# An antibody Fv against a pacifastin domain protein

An aspartate projects from a loop of the target, a pacifastin domain-containing protein from *Lobosporangium transversale*. Every structure and binding effect described here is computed, not measured.

Target: MKPCVVLCTMLVASLAAAYPDYSYKRCIKAYGTSSFACDDLCNTCACAPDGLVSTDQACPPYDFKKCKKVKGIGAWPCNAGNNMCRCAPRGVKILVL

Starting antibody: VH: EVQLVQSGAEVKKPGESLRISCKGSGYYFALAPISWVRQMPGKGLEWMGRILPYNSKTNYSPSFQGHVTLSADKSISTAYLQWSSLKASDTAIYYCARRIKVNKILQDSWGQGTLVTVSS VL: DIQMTQSPSSLSASVGDRVTITCRASQSVYNRLNWYQQKPGKAPKLLIYAATKLQSGVPSRFSGRLSGTDFTLTISSLQPEDFATYYCQQDYSDVDTFGQGTKVEIK

Modelled complex:
């Protein structure tokens, strides 16, 4: 493996760790001002100035087909806009930014 | 940090109607389900039902279905518990409670309670 | 309806005692079980949610455990402010239910 690839991987991980836990501006940029499906695929979420607001319903176990139906087959914003995610057969996978 | 403020104590006669209120504060009142809980004098807690103010979706305990009506006015951040015809057995303290997650941290808030006395 | 059976109905204990309260669900509620404390004339206060998670601001002497449909609340060293009535509550189904309560008295 080339040294550049290892160094680039470490820099990407470092940049991802620089984001704060919650940013209202980042949340709105990712989702807008309306409600949206939460990362758990069954609750409703919305961005608020003081944090990500959600309902607290019991969710069924992870279902890959439901994940794709709710979020699509590509990448989608997750963790209040801090990450990008995708549906995978065994669960939601977090993509490093 | 969200404060729930309930309407004041009520003294009523059987057969009268009544609507009591639970006023929330906070930016996203419409997304937070509001539950109503009865506590008869000297008794335990009884869950009556829940309303989501955003779309007025309700879930009622079978014990209260048809006896009470839950409603909400999201424009003024207020939920309501209503009887069309009170019974003496409705004498109790009534709490509203709200559960919401903010940044994955659970917030569980209760109103101060509204005493309803139904007597001849 | 999912019935929540609490035991004991009441107990007497001294300051410093270890106290355990049990709640049994009539069917699986997974970890959707909450513990509340209520003092006379006050609204209930959430202690434990998701069966085992301590709510913010609640002392670490309170803990929750689950095994199947059996849930326990434990107070490791009872304090004077812990004399109250305790309720379990399931929020798994569309219809929530409370246990009948356990009164913890000073003895």
């Amino acid at each position: 493996m080339k040294p550049c690839v290892v160094l680039c991987t470490m820099l990407v991980a470092s940049l991802a760790a620089a984001y704060p836990d919650y940013s209202y501006k980042r949340c709105i940029k990712a989702y807008g001002t309306s409600s949206f499906a939460c990362d758990d695929l069954c609750n409703t979420c919305a961005c608020a100035p003081d944090g990500l607001v959600s309902t607290d319903q019991a969710c069924p176990p992870y279902d890959f087909k439901k994940c794709k139906k709710v979020k699509g087959i590509g990448a989608w914003p997750c963790n209040a806009g801090n990450n990008m995610c995708r549906c995978a057969p065994r669960g939601v996978k977090i993509l490093v930014l | 940090e969200v404060q729930l403020v309930q309407s004041g104590a009520e003294v009523k006669k059987p057969g009268e109607s009544l609507r009591i209120s639970c006023k929330g504060s906070g930016y996203y009142f419409a997304l937070a389900p509001i539950s109503w809980v009865r506590q008869m004098p000297g008794k335990g807690l009884e869950w009556m039902g829940r309303i989501l103010p955003y779309n007025s979706k309700t879930n009622y305990s079978p014990s209260f279905q048809g006896h009470v009506t839950l409603s909400a006015d999201k424009s003024i951040s207020t939920a309501y518990l209503q009887w069309s015809s009170l019974k003496a057995s409705d004498t109790a303290i009534y709490y509203c409670a709200r559960r919401i997650k903010v940044n994955k941290i659970l917030q569980d808030s209760w109103g101060q309670g509204t005493l309803v006395t139904v007597s001849s | 309806d999912i019935q929540m059976t609490q035991s004991p109905s009441s107990l007497s204990a001294s300051v410093g005692d270890r106290v355990t309260i049990t709640c049994r669900a009539s069917q699986s509620v997974y970890n959707r079980l909450n513990w509340y404390q209520q003092k006379p004339g006050k609204a209930p206060k959430l202690l434990i949610y998701a069966a085992t998670k301590l709510q913010s601001g609640v002392p670490s002497r309170f803990s929750g455990r689950l095994s199947g449909t059996d849930f326990t609340l434990t107070i490791s060293s009872l304090q004077p402010e812990d004399f109250a009535t305790y309720y379990c509550q399931q929020d798994y189904s569309d219809v929530d239910t409370f246990g009948q309560g356990t009164k913890v008295e000073i003895k």

Numbering runs sequentially along each chain. HC and LC mark the antibody's heavy and light chains; all other residues are the target's.

The aspartate, Asp56, starts out forming salt bridges with HC Lys101 and LC Arg32. The backbones of HC Lys101 and HC Asn103 hydrogen-bond to strand residues Ser54 and Leu52. Each mutant is built on the running best and compared with it.

## The rim and CDR-H3

Is HC Ile105→Arg with LC Tyr30→Arg favourable for binding? It is predicted to be, and becomes the running best. HC 105 makes no lasting contact either way, while LC Arg30 grazes Cys59, which the tyrosine did not. HC Tyr28 trades contacts with Ala46 and Cys47 for a hydrogen bond to Asp50. Positive charge may suit this acidic site, but neither substitution is isolated.

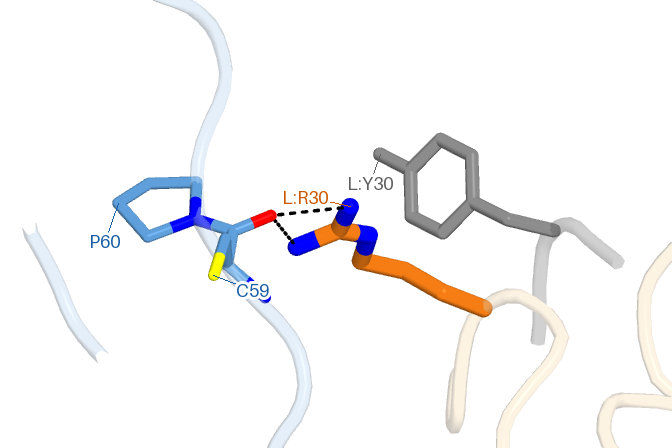
LC Tyr30→Arg near Cys59 and Pro60, with the old side chain gray, the new one orange and target residues blue. The close-ups each come from a single predicted structure, whose polar contacts are dashed; the discussion ignores those that don't recur across predictions.

After HC Gln107→Arg, does the antibody bind more or less avidly? More avidly, the prediction says, so the substitution is kept. Glutamine had no stable partner, whereas the longer, charged arginine forms a salt bridge with Asp50. That probably outweighs the contact lost between HC Arg99 and Asp56.

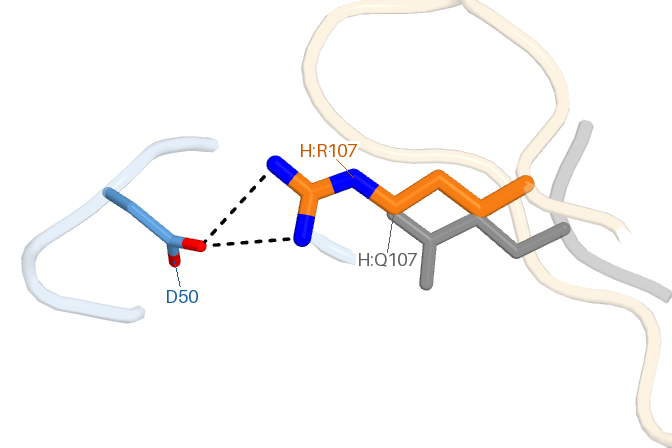
HC Gln107→Arg beside Asp50.

Is HC Val102→Pro a gain-of-affinity substitution? No, predicted affinity falls sharply. Valine lay against Asp50 and Gly51, and the mutant cannot be placed reliably. Proline may distort the extended backbone that lets its neighbours pair with the target strand.

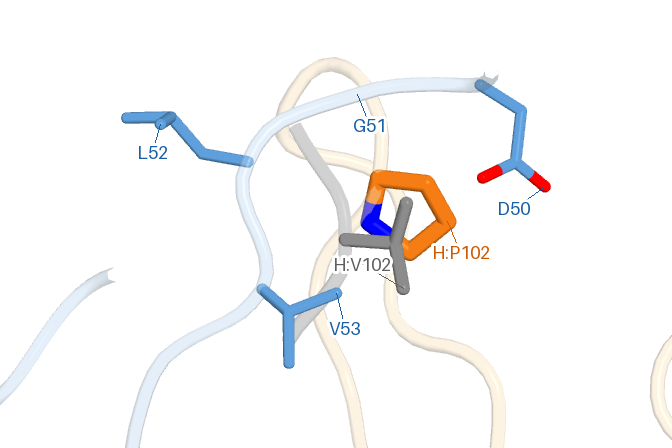
HC Val102→Pro with Asp50, Gly51, Leu52 and Val53.

Does the HC Lys104→Gly mutant hold the target as well as before? About as well, in the model, and the running best stands. Neither residue engages the target, so this lysine's charge seems dispensable.

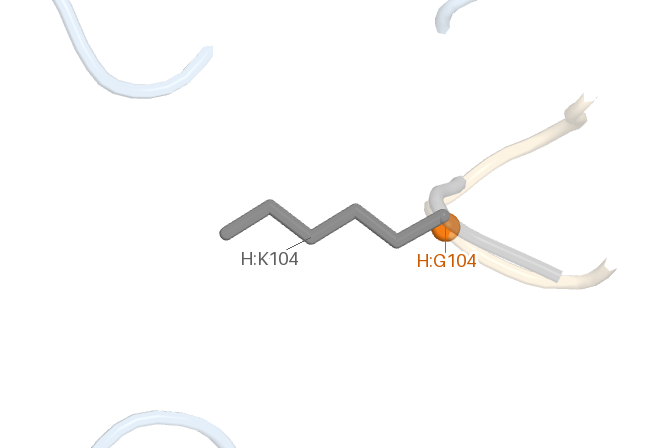
HC Lys104→Gly, with no target residue close enough to draw.

## Around the Asp56 loop

Does HC Pro33→Thr with LC Val95→Pro help or hinder binding? It helps, as modelled, and both are carried forward. HC Thr33 brushes Gln57, which the proline did not, while LC 95 stays out of contact. In CDR-H2, HC Leu52 now meets Thr55 and HC Tyr54 hydrogen-bonds to Ser35. Moving prolines may resettle the loops, though the credit cannot be divided.

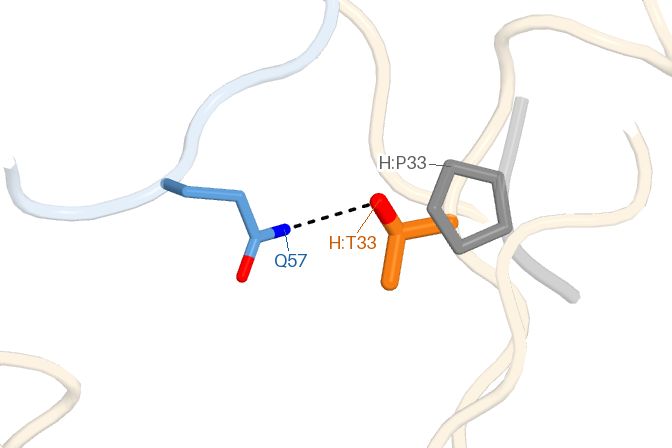
HC Pro33→Thr near Gln57.

With HC Leu106→Tyr and HC Arg107→Lys, is binding tighter or looser? Looser, by prediction, and the pair is dropped. Tyrosine keeps leucine's contact with Asp56 and adds a hydrogen bond, and HC Leu31 gains Cys45. Lysine, however, loses the salt bridge to Asp50. Its shorter reach is a plausible cause, although the tyrosine could also be costly.

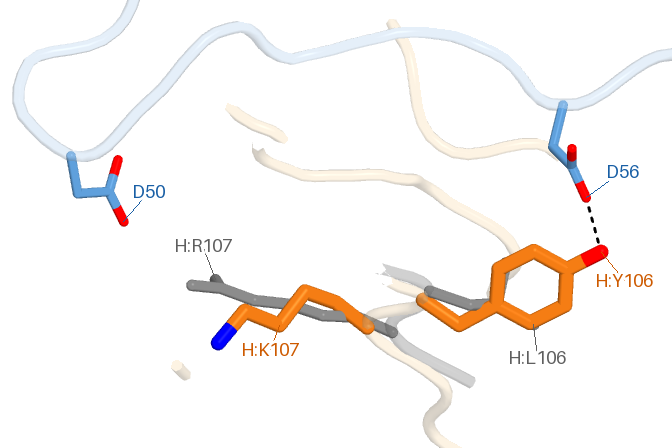
HC Leu106→Tyr and HC Arg107→Lys with Asp50 and Asp56.

Do HC Arg50→Leu and HC Arg99→Gly raise affinity? No, computed affinity drops steeply, and no dependable binding arrangement emerges. HC Arg50 had touched and hydrogen-bonded to Gln57, and HC Arg99 had rested against Asp56. Neither replacement offers side-chain hydrogen bonds or positive charge to this polar loop, so either could be responsible.

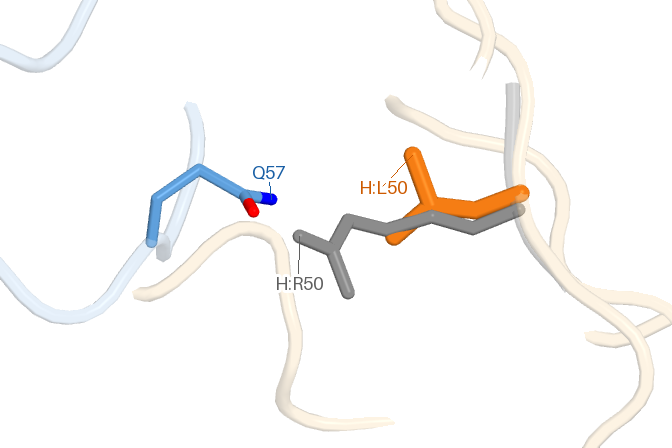
HC Arg50→Leu near Gln57, with the mutant overlaid on the earlier design's pose.

Does a mutant carrying HC Arg50→Thr and LC Arg32→His keep its grip? No, it is predicted to hold far less well and is discarded. Threonine loses Gln57. The shorter, mostly uncharged histidine still touches Ala58 but gives up both the salt bridge and the hydrogen bond to Asp56's backbone. A new hydrogen bond from HC Tyr27 to Asp50 apparently cannot compensate.

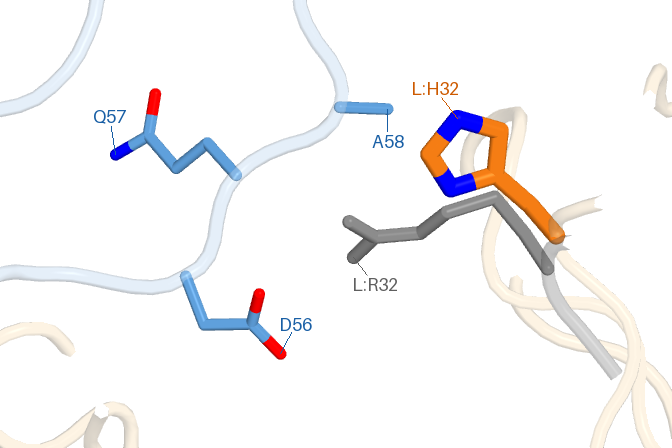
LC Arg32→His with Asp56, Gln57 and Ala58.

Is HC Asp108→Asn favourable or unfavourable? Neither; it looks neutral in the model and is not kept. Neither side chain contacts the target. HC Arg99 gains a salt bridge to Asp56, and LC Asp91 no longer sits close to that like charge, but HC Tyr28 loses its hydrogen bond to Asp50. These shifts may cancel.

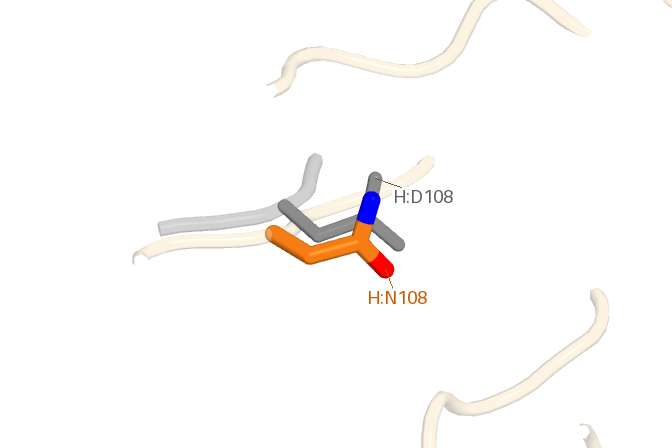
HC Asp108→Asn, with no target residue within drawing range.

## The strands and neighbouring loops

After HC Val102→Asn with LC Arg32→Lys, is the target bound more or less avidly? Much less avidly, the computation suggests, with no trustworthy placement. Valine had covered Gly51, and arginine had engaged Asp56 and Ala58. Asparagine, like proline, favours strands less than valine does, but this mutant alone cannot apportion the loss.

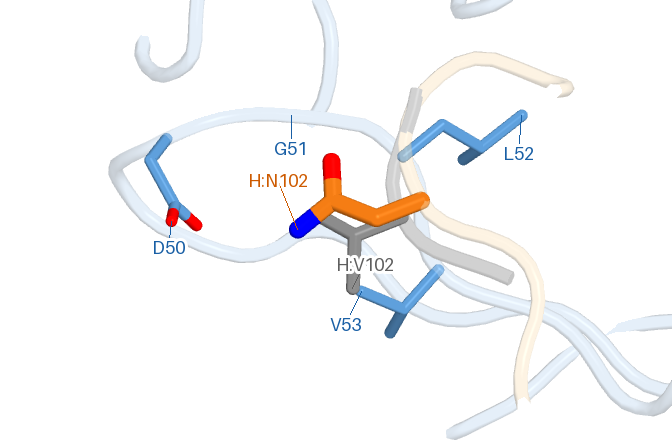
HC Val102→Asn with Asp50, Gly51, Leu52 and Val53.

Do HC Tyr27→Val and HC Leu31→Ile bring a gain in affinity? No, predicted affinity is about unchanged, and neither is adopted. Valine loses tyrosine's contact with Ala48. Isoleucine keeps Val53 and exchanges Thr44 for Ala46, Ser54 and Thr55, while the CDR-H2 contacts with Thr55 and Ser35 disappear. Contact seems merely redistributed.

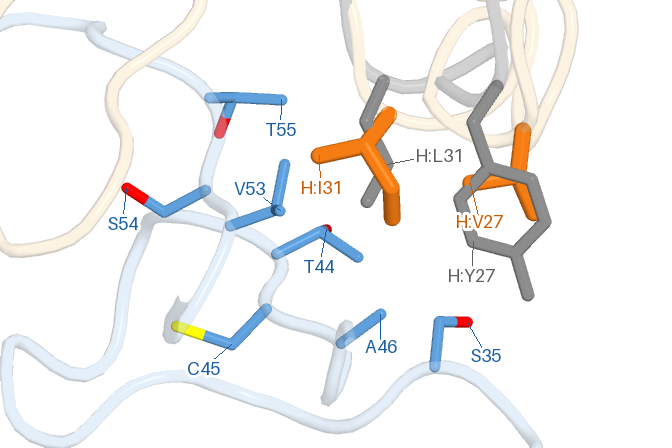
HC Leu31→Ile and HC Tyr27→Val with Ser35, Thr44 to Ala46, and Val53 to Thr55.

With LC Arg32→Lys alone, does the antibody hold on as well? No, its modelled hold weakens, so arginine stays. Lysine preserves the Asp56 salt bridge but loses the backbone hydrogen bond and Ala58. Arginine's broad guanidinium group apparently supplies more than charge. The loss is smaller than with HC Val102→Asn included, suggesting that asparagine added harm.

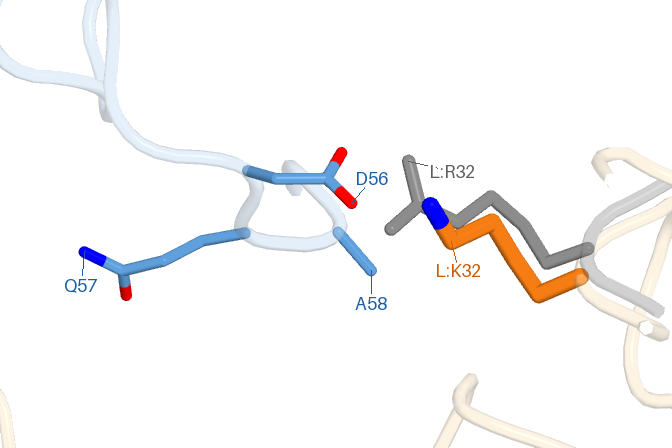
LC Arg32→Lys with Asp56, Gln57 and Ala58.

Is LC Leu33→Val good or bad for binding? Neither, by prediction, and it is set aside. Both hydrophobic residues stay clear of the target, and HC Leu31's added contact with Cys45 brings no evident benefit.

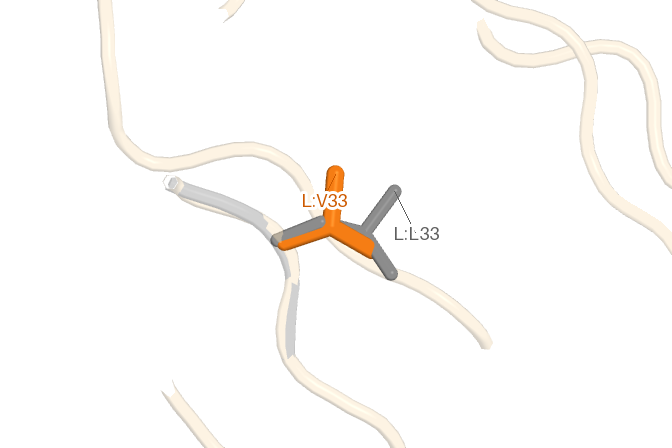
LC Leu33→Val, with the old binder overlaid on the new pose and no target residue close enough to draw.

Does HC Tyr54→Trp tighten or loosen binding? Computed binding looks unchanged, so tyrosine remains. Both aromatic residues lie against Ser35 and hydrogen-bond to it; the larger ring finds no new partner.

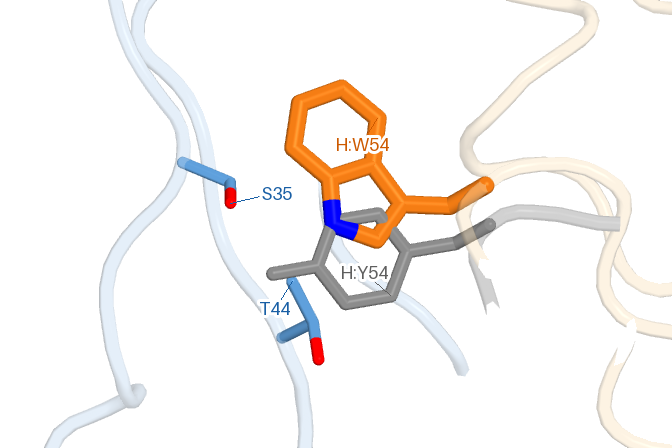
HC Tyr54→Trp near Ser35 and Thr44.

Is HC Ala30→Pro a gain-of-affinity substitution? Yes, predicted affinity improves, and it is kept. Neither residue touches the target. Nearby, HC Tyr28 leaves Ala48 and Asp50 for Ala46, and HC Leu31 gains Cys45. Proline may stiffen CDR-H1 in a helpful shape, though the contacts alone do not establish this.

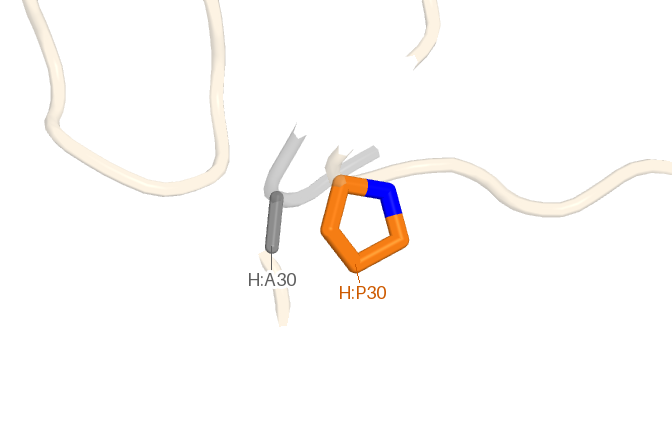
HC Ala30→Pro, with no target residue near enough to show.

## What the target wants

The best design overall carries HC Ala30→Pro, Pro33→Thr, Ile105→Arg and Gln107→Arg, plus LC Tyr30→Arg and Val95→Pro. It is predicted to bind far better than the start, through a confidently modelled interface.

Final antibody: VH: EVQLVQSGAEVKKPGESLRISCKGSGYYFPLATISWVRQMPGKGLEWMGRILPYNSKTNYSPSFQGHVTLSADKSISTAYLQWSSLKASDTAIYYCARRIKVNKRLRDSWGQGTLVTVSS VL: DIQMTQSPSSLSASVGDRVTITCRASQSVRNRLNWYQQKPGKAPKLLIYAATKLQSGVPSRFSGRLSGTDFTLTISSLQPEDFATYYCQQDYSDPDTFGQGTKVEIK

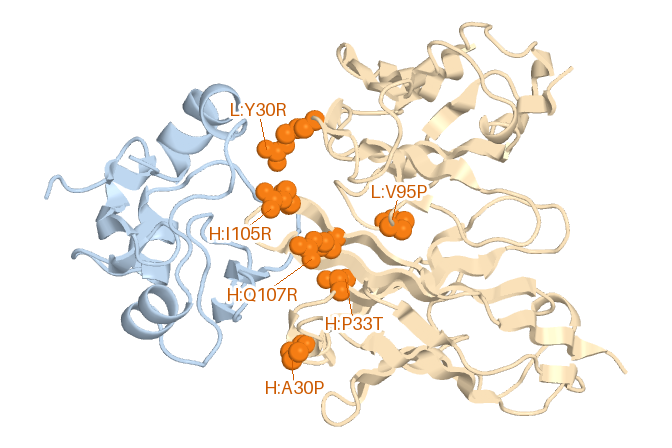
The final complex, with the target pale blue, the antibody pale orange and side chains that differ from the start as orange spheres.

The predictions favour surrounding Asp56 with LC Arg32, HC Lys101, HC Arg99 and HC Leu106. They favour an extended CDR-H3, with valine at HC 102 and backbone hydrogen bonds to Leu52 and Ser54. Hydrophobic side chains at HC 28, 31 and 100 cover Val53 and its surroundings, supported by proline at HC 30. Arginine is preferred at HC 107, although its Asp50 salt bridge is not a steady feature of the final model.

The predictions argue against proline or asparagine at HC 102 and against replacing LC Arg32, even with lysine. Removing HC Arg50 also looks risky, though it is only ever changed together with another arginine.